Biochemist: The target is a septum formation initiator family protein from Actinomycetota: MDDRSIVARQLGRSPRAFRRVVVRCPYGLPAVTEQEPYDRSGEPFPTTYYLTCPNLVAAVARLEAAGGVERWSTLAREDTALASSLDAATEEQRRVRRELAGPRRGRDGGASLDLGIAGSSSPRHLKCLHAHVAFALARPGYTLGDRILGEIESPWPAAECCSEQLRQRH

The starting design is a 91-residue minibinder: SLAERLVAAIERAKEYFFAGDDERLEREFRELARLGREFIREGRPKELARLVNKKMGVYLFKFYNHALEKGGSLKRAFFEFLELYFAAMRA

Predicted starting complex, target first:
């Protein structure tokens, strides 16, 4: 089964703006995709690095449910090194999106290409943790994202990632 | 102890990974495989899996993808350990 088909099964739908898998889990399955900045109709897709591993998505969702978005936003504002890390990652996000878009500007005239991680327009505020974890896995040197990753204790199952479940659902 | 040596090798691997020292990182991946075989030989696969999950954690993602990117002997060393880890997970 090819990567696009596996990602579709992980998401439970055909992936919009899918470009390629850029991070795999240790079981060899897709964990993070790189997304086109615009879909075929020219609509923006503001999340460039997208988590698809169900175990990792669930682990991050638990962090968010425990107040993690506000907690990490506060830490990013209060810690100069984490603030600098977020600023650097935001600039890298903009650079990557412009490179992927090339001359395309979509239905929004290019407006979304300047947005930060998760489509954020607010400095030092995290919109979600999923996009920051995805970015940290896909790009080296994102210290804030690596710190968020460090709170995930066990992102995979005892014996199999999602690979057995995907095979059984054929 | 065997457990202490495994944890120390994990922590050194993290340090060398951050430093970009792939030569020393490869040596630690080989040490992890050697220690993993000792855990299996001593009938302690569940303890190996527990320690790796707790101490290496999401660095399994970073090491796996780094090994894929670099290829060669670094990849072979990590994948030898990874097979032992998965065998321990299934025990």

Where do they meet?

Structural biologist: Binder helices 4 and 5 cover a largely hydrophobic site. Binder F61 sits among target C25, P26, A31, L56, L137 and W156. To one side, binder Y64 and N65 meet the target's strand and loop from V23 to G28; to the other, binder K62 reaches target A136 and D146. All structures and shifts in binding here are predictions rather than measurements.

Biochemist: What does F61I/N65Y do?

Structural biologist: That variant is expected to be a much weaker binder than the start. It replaces both the central aromatic ring and the asparagine that hydrogen-bonds to the backbone of target R24. No reliable pose emerges, and the effects of the two changes can't be separated.

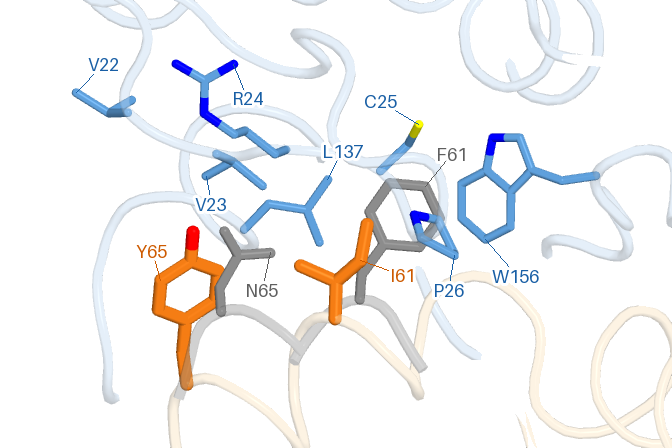
F61I/N65Y near target V23, R24, P26 and W156, with old side chains gray, new ones orange and target residues blue. The close-ups each come from a single predicted structure, whose polar contacts are dashed; the discussion ignores those that don't recur across predictions.

Biochemist: And F61L/N65I?

Structural biologist: Again, a much weaker binder is expected, and its placement is uncertain. Leucine is hydrophobic but may fill the pocket less well than a flat ring, while isoleucine's side chain cannot hydrogen-bond to target R24.

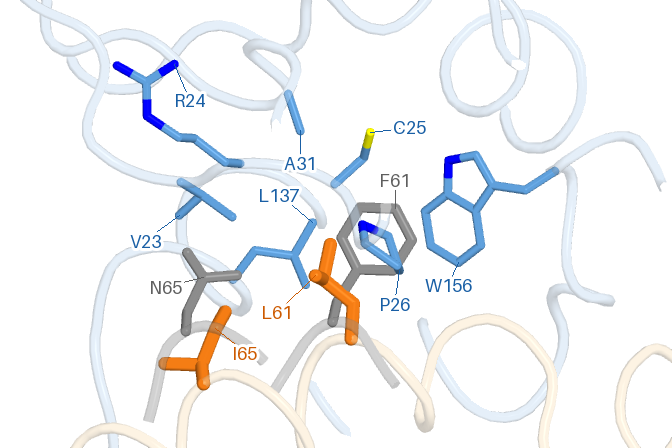
F61L/N65I with target R24, P26, A31, L137 and W156.

Biochemist: What about F86V, on helix 5?

Structural biologist: It is expected to bind much more weakly than the start. Binder F86 rests against target P26 and Y27, whereas valine reaches only Y27. Binder Y64 also loses target C25, P26 and G28. Some contacts form elsewhere, but the large ring probably helps seat the binder on this loop.

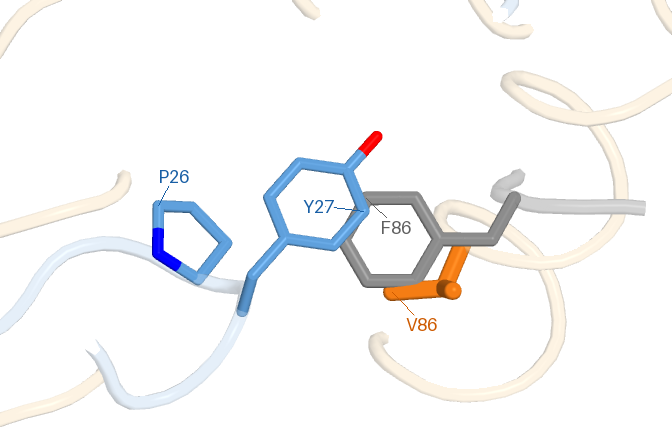
F86V beside target P26 and Y27.

Biochemist: How does F61I/N65D fare?

Structural biologist: The prediction is a much weaker binder, with no trustworthy pose. Aspartate is about asparagine's size, but it is charged and lacks the amide's hydrogen-bond donor, which may matter beside the target backbone. Losing the binder's F61 ring could equally be responsible.

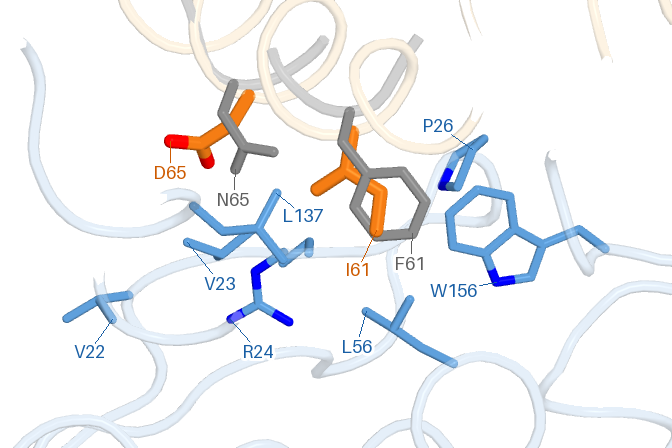
F61I/N65D with target V23, R24, L56, L137 and W156.

Biochemist: What happens with L60Y?

Structural biologist: We expect a weaker binder than the start. This helix 4 leucine touches target W156; tyrosine keeps that contact and adds target P26. The contacts therefore don't explain the decline.

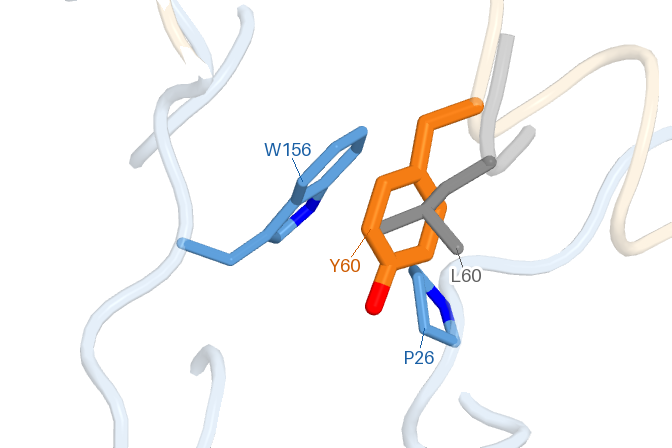
L60Y next to target P26 and W156.

Biochemist: And V58F/L82V?

Structural biologist: This too is expected to bind more weakly. Binder V58 lies against target L149, I152 and P155, and phenylalanine additionally reaches target L56 and A59. Binder position 82 only grazes target P26 either way. Meanwhile binder Y64 loses target R24 and G28, so the added bulk may shift helix 4, though neither change is tested alone.

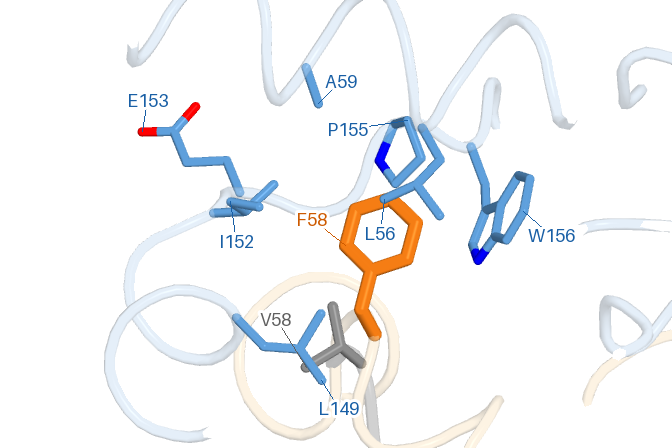
V58F among target L56, A59, L149, I152 and P155.

Biochemist: What comes of F18V/N65S?

Structural biologist: A much weaker binder is predicted, without a dependable pose. Binder F18, on helix 1, only brushes target D146, whereas N65 contacts target V23 and bonds to R24. Serine may be too short to preserve that bond, but F18V could contribute too.

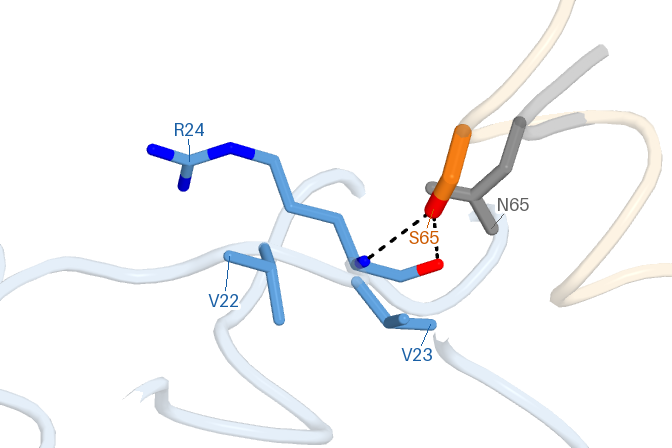
N65S alongside target V22, V23 and R24.

Biochemist: How about K62R/F86V?

Structural biologist: It is expected to be a much weaker binder than the start. Binder K62 hydrogen-bonds to the backbone of target A136 and forms a salt bridge with D146. The variant can't be placed reliably, and since F86V is very damaging alone, this says little about arginine.

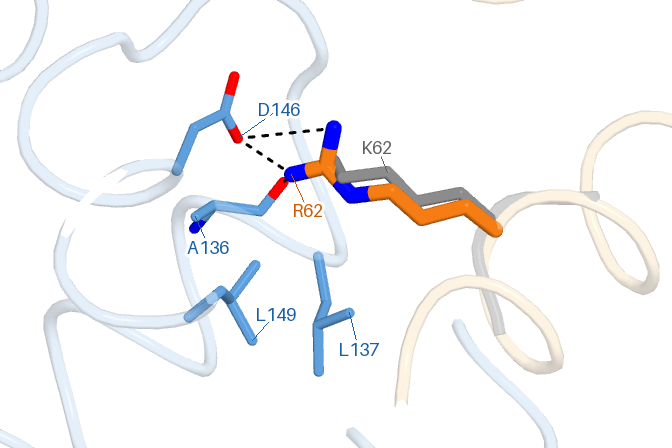
K62R with target A136, L137, D146 and L149.

Biochemist: And F18M/K62W?

Structural biologist: This variant is expected to be a stronger binder, and it becomes the running best. Tryptophan gives up the salt bridge but keeps the backbone bond to target A136, adds one to L137, and lies against P140 and D146. Binder M18 skims target G141 instead of D146, and binder F17 gains target P140. Elsewhere, binder F61 trades target A31 for P155, binder Y85 settles against target W156, and binder Y64 loses target R24. An indole, offering both a broad surface and a hydrogen-bond donor, plausibly suits this spot, but the credit belongs to the pair.

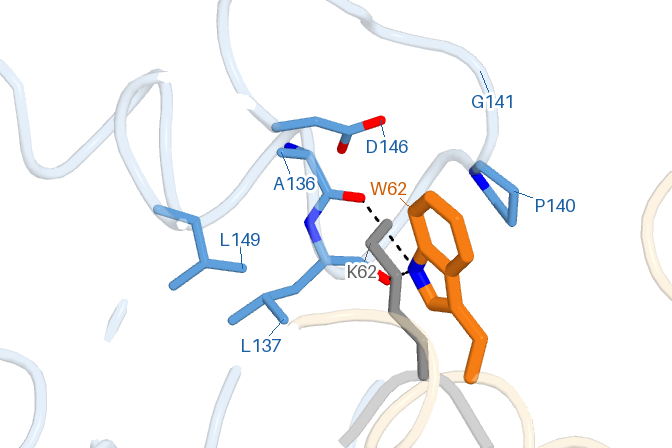
K62W with target A136, L137, P140 and D146.

Biochemist: With those carried forward, what does F79M do?

Structural biologist: Predicted binding is about the same, so the change isn't kept. Neither side chain at this helix 5 position makes lasting contact with the target, although binder Y64 regains target R24.

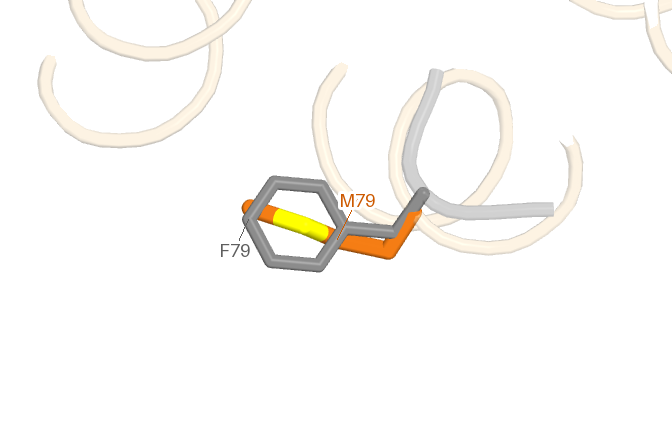
F79M, with no target residue near enough to draw.

Biochemist: What about Y64E?

Structural biologist: Expect a much weaker binder than the running best. The tyrosine covers target C25, P26 and G28, and with glutamate the pose becomes uncertain. A flexible, charged side chain is probably a poor substitute for a ring against proline and glycine.

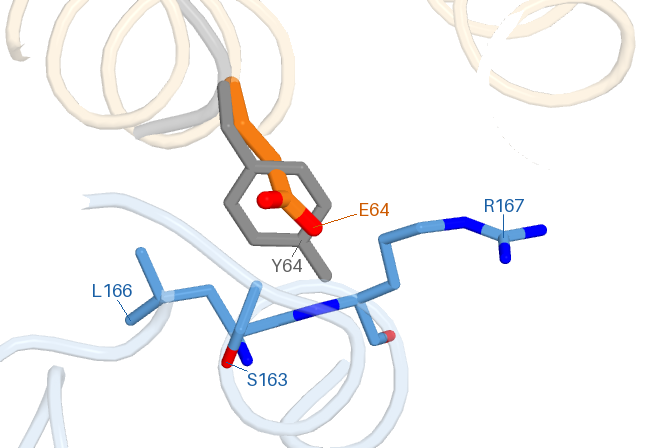
Y64E, with the old binder laid onto the new pose, near target S163, L166 and R167.

Biochemist: And Y64V?

Structural biologist: That is also expected to bind much more weakly, with no convincing placement. Hydrophobicity alone seems insufficient here; the target loop may need the ring's reach and flat face.

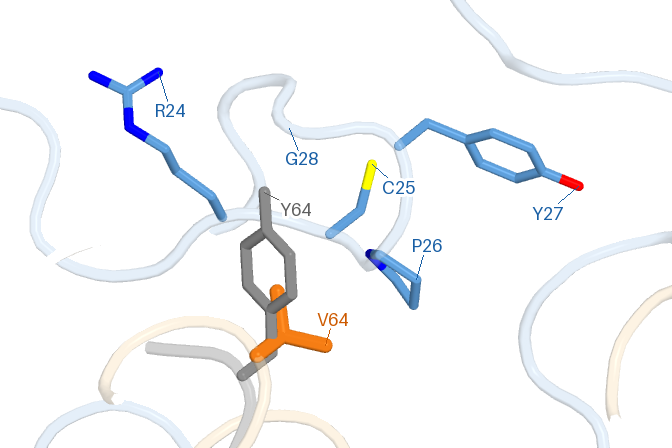
Y64V beside target R24, C25, P26, Y27 and G28.

Biochemist: How does Y85F compare?

Structural biologist: It is expected to be a comparable binder, and the running best stands. Binder Y85 leans on target W156 and hydrogen-bonds to it, while phenylalanine has no consistent target contact. Those interactions appear dispensable, though binder Y64 regaining target R24 may partly compensate.

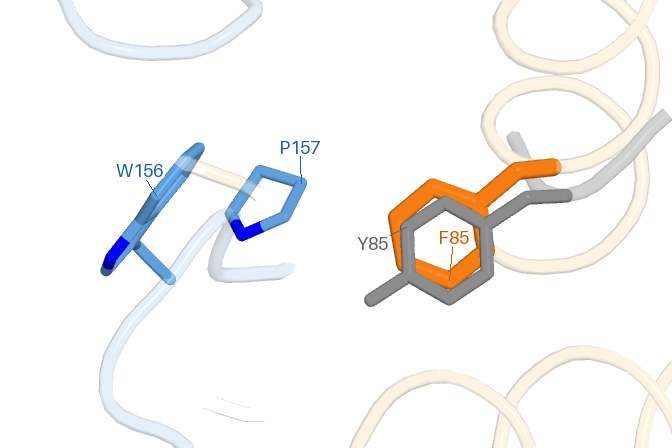
Y85F near target W156 and P157.

Biochemist: What does L60M/N65L give?

Structural biologist: A much weaker binder, by prediction, whose pose is unresolved. In the running best, L60 touches target P26 and W156. Leucine at binder position 65 roughly preserves size but removes the amide bonding to target R24. That is the likelier cause, although L60M isn't isolated.

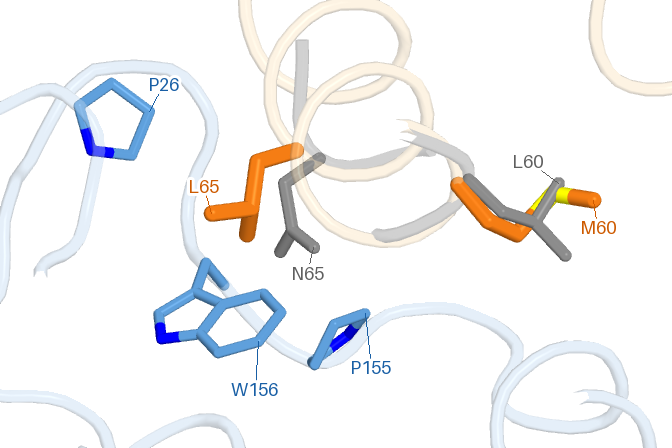
L60M/N65L, with the old binder laid onto the new pose, near target P26, P155 and W156.

Biochemist: And N65W by itself?

Structural biologist: It is expected to be a much weaker binder, again lacking a reliable pose. This time the loss traces to position 65 alone. Every replacement there fits the idea that the target's V23–R24 strand favors a compact, neutral amide able to bond to its backbone.

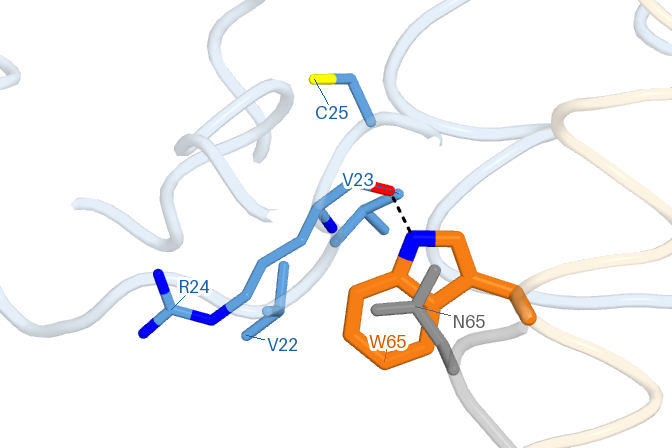
N65W with target V22, V23, R24 and C25.

Biochemist: What about Y59R?

Structural biologist: A much stronger binder is expected, making this the running best. The helix 4 tyrosine has no persistent target contact, whereas arginine forms a salt bridge with target D146 and hydrogen-bonds to its backbone. It plausibly restores the charge pairing given up with K62W. Binder M18 also gains target P140, and binder F61 gains target V23 and A31, although binder W62 loses its bond to target L137.

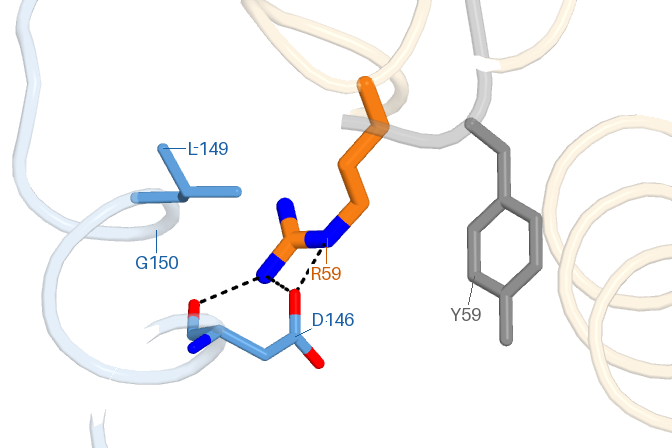
Y59R beside target D146, L149 and G150.

Biochemist: And W62R on that background?

Structural biologist: It is expected to bind much more weakly, so tryptophan stays. Arginine retains the bond to target A136 and the contact with L149, and forms a salt bridge with D146, but loses the ring's packing against L137 and P140. Binder M18 also loses target P140, and binder F61 loses target L137. With binder R59 already paired to target D146, more positive charge apparently can't replace that packing.

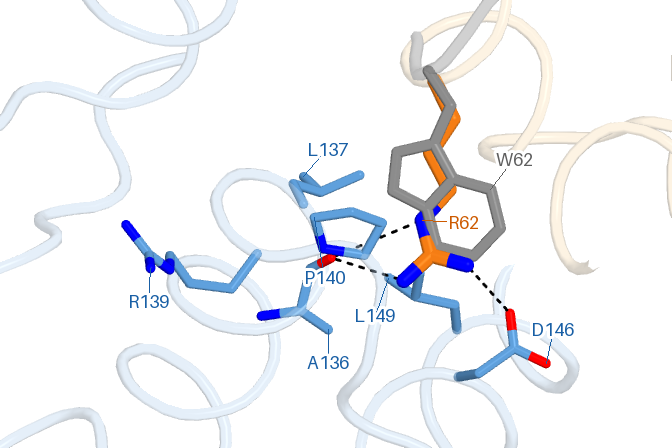
W62R among target A136, L137, P140, D146 and L149.

Biochemist: Which design is best overall?

Structural biologist: The one carrying F18M/Y59R/K62W, which is expected to be a much stronger binder than the start and has a confidently modelled interface. Its sequence is: SLAERLVAAIERAKEYFMAGDDERLEREFRELARLGREFIREGRPKELARLVNKKMGVRLFWFYNHALEKGGSLKRAFFEFLELYFAAMRA

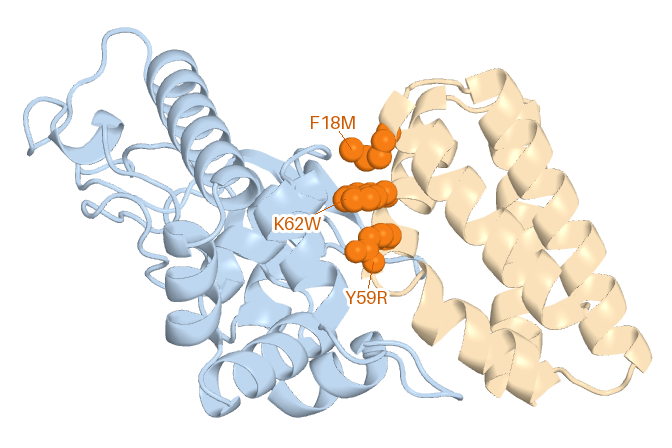
The final complex, with the target pale blue, the binder pale orange and the F18M/Y59R/K62W side chains as orange spheres.

Biochemist: So what does this target want from a binder?

Structural biologist: The predictions favor broad aromatic packing with a few well-placed polar groups, mostly on binder helix 4. Binder F61 fills the central hydrophobic pocket, though it is never changed alone. Rings at binder positions 64 and 86 cover the target's P26 loop, and asparagine at 65 bonds to the backbone of target R24. On the other flank, they favor arginine at binder 59 for target D146 and tryptophan at binder 62 for target A136, L137 and P140, with binder F17 and M18 also touching that proline.

They disfavor replacing binder N65, shrinking or charging Y64, shrinking F86, and trading W62 for arginine. Larger rings at binder 58 or 60 accompany weaker predicted binding despite added contacts, so valine and leucine are the safer choices there, while F79M and Y85F make little predicted difference.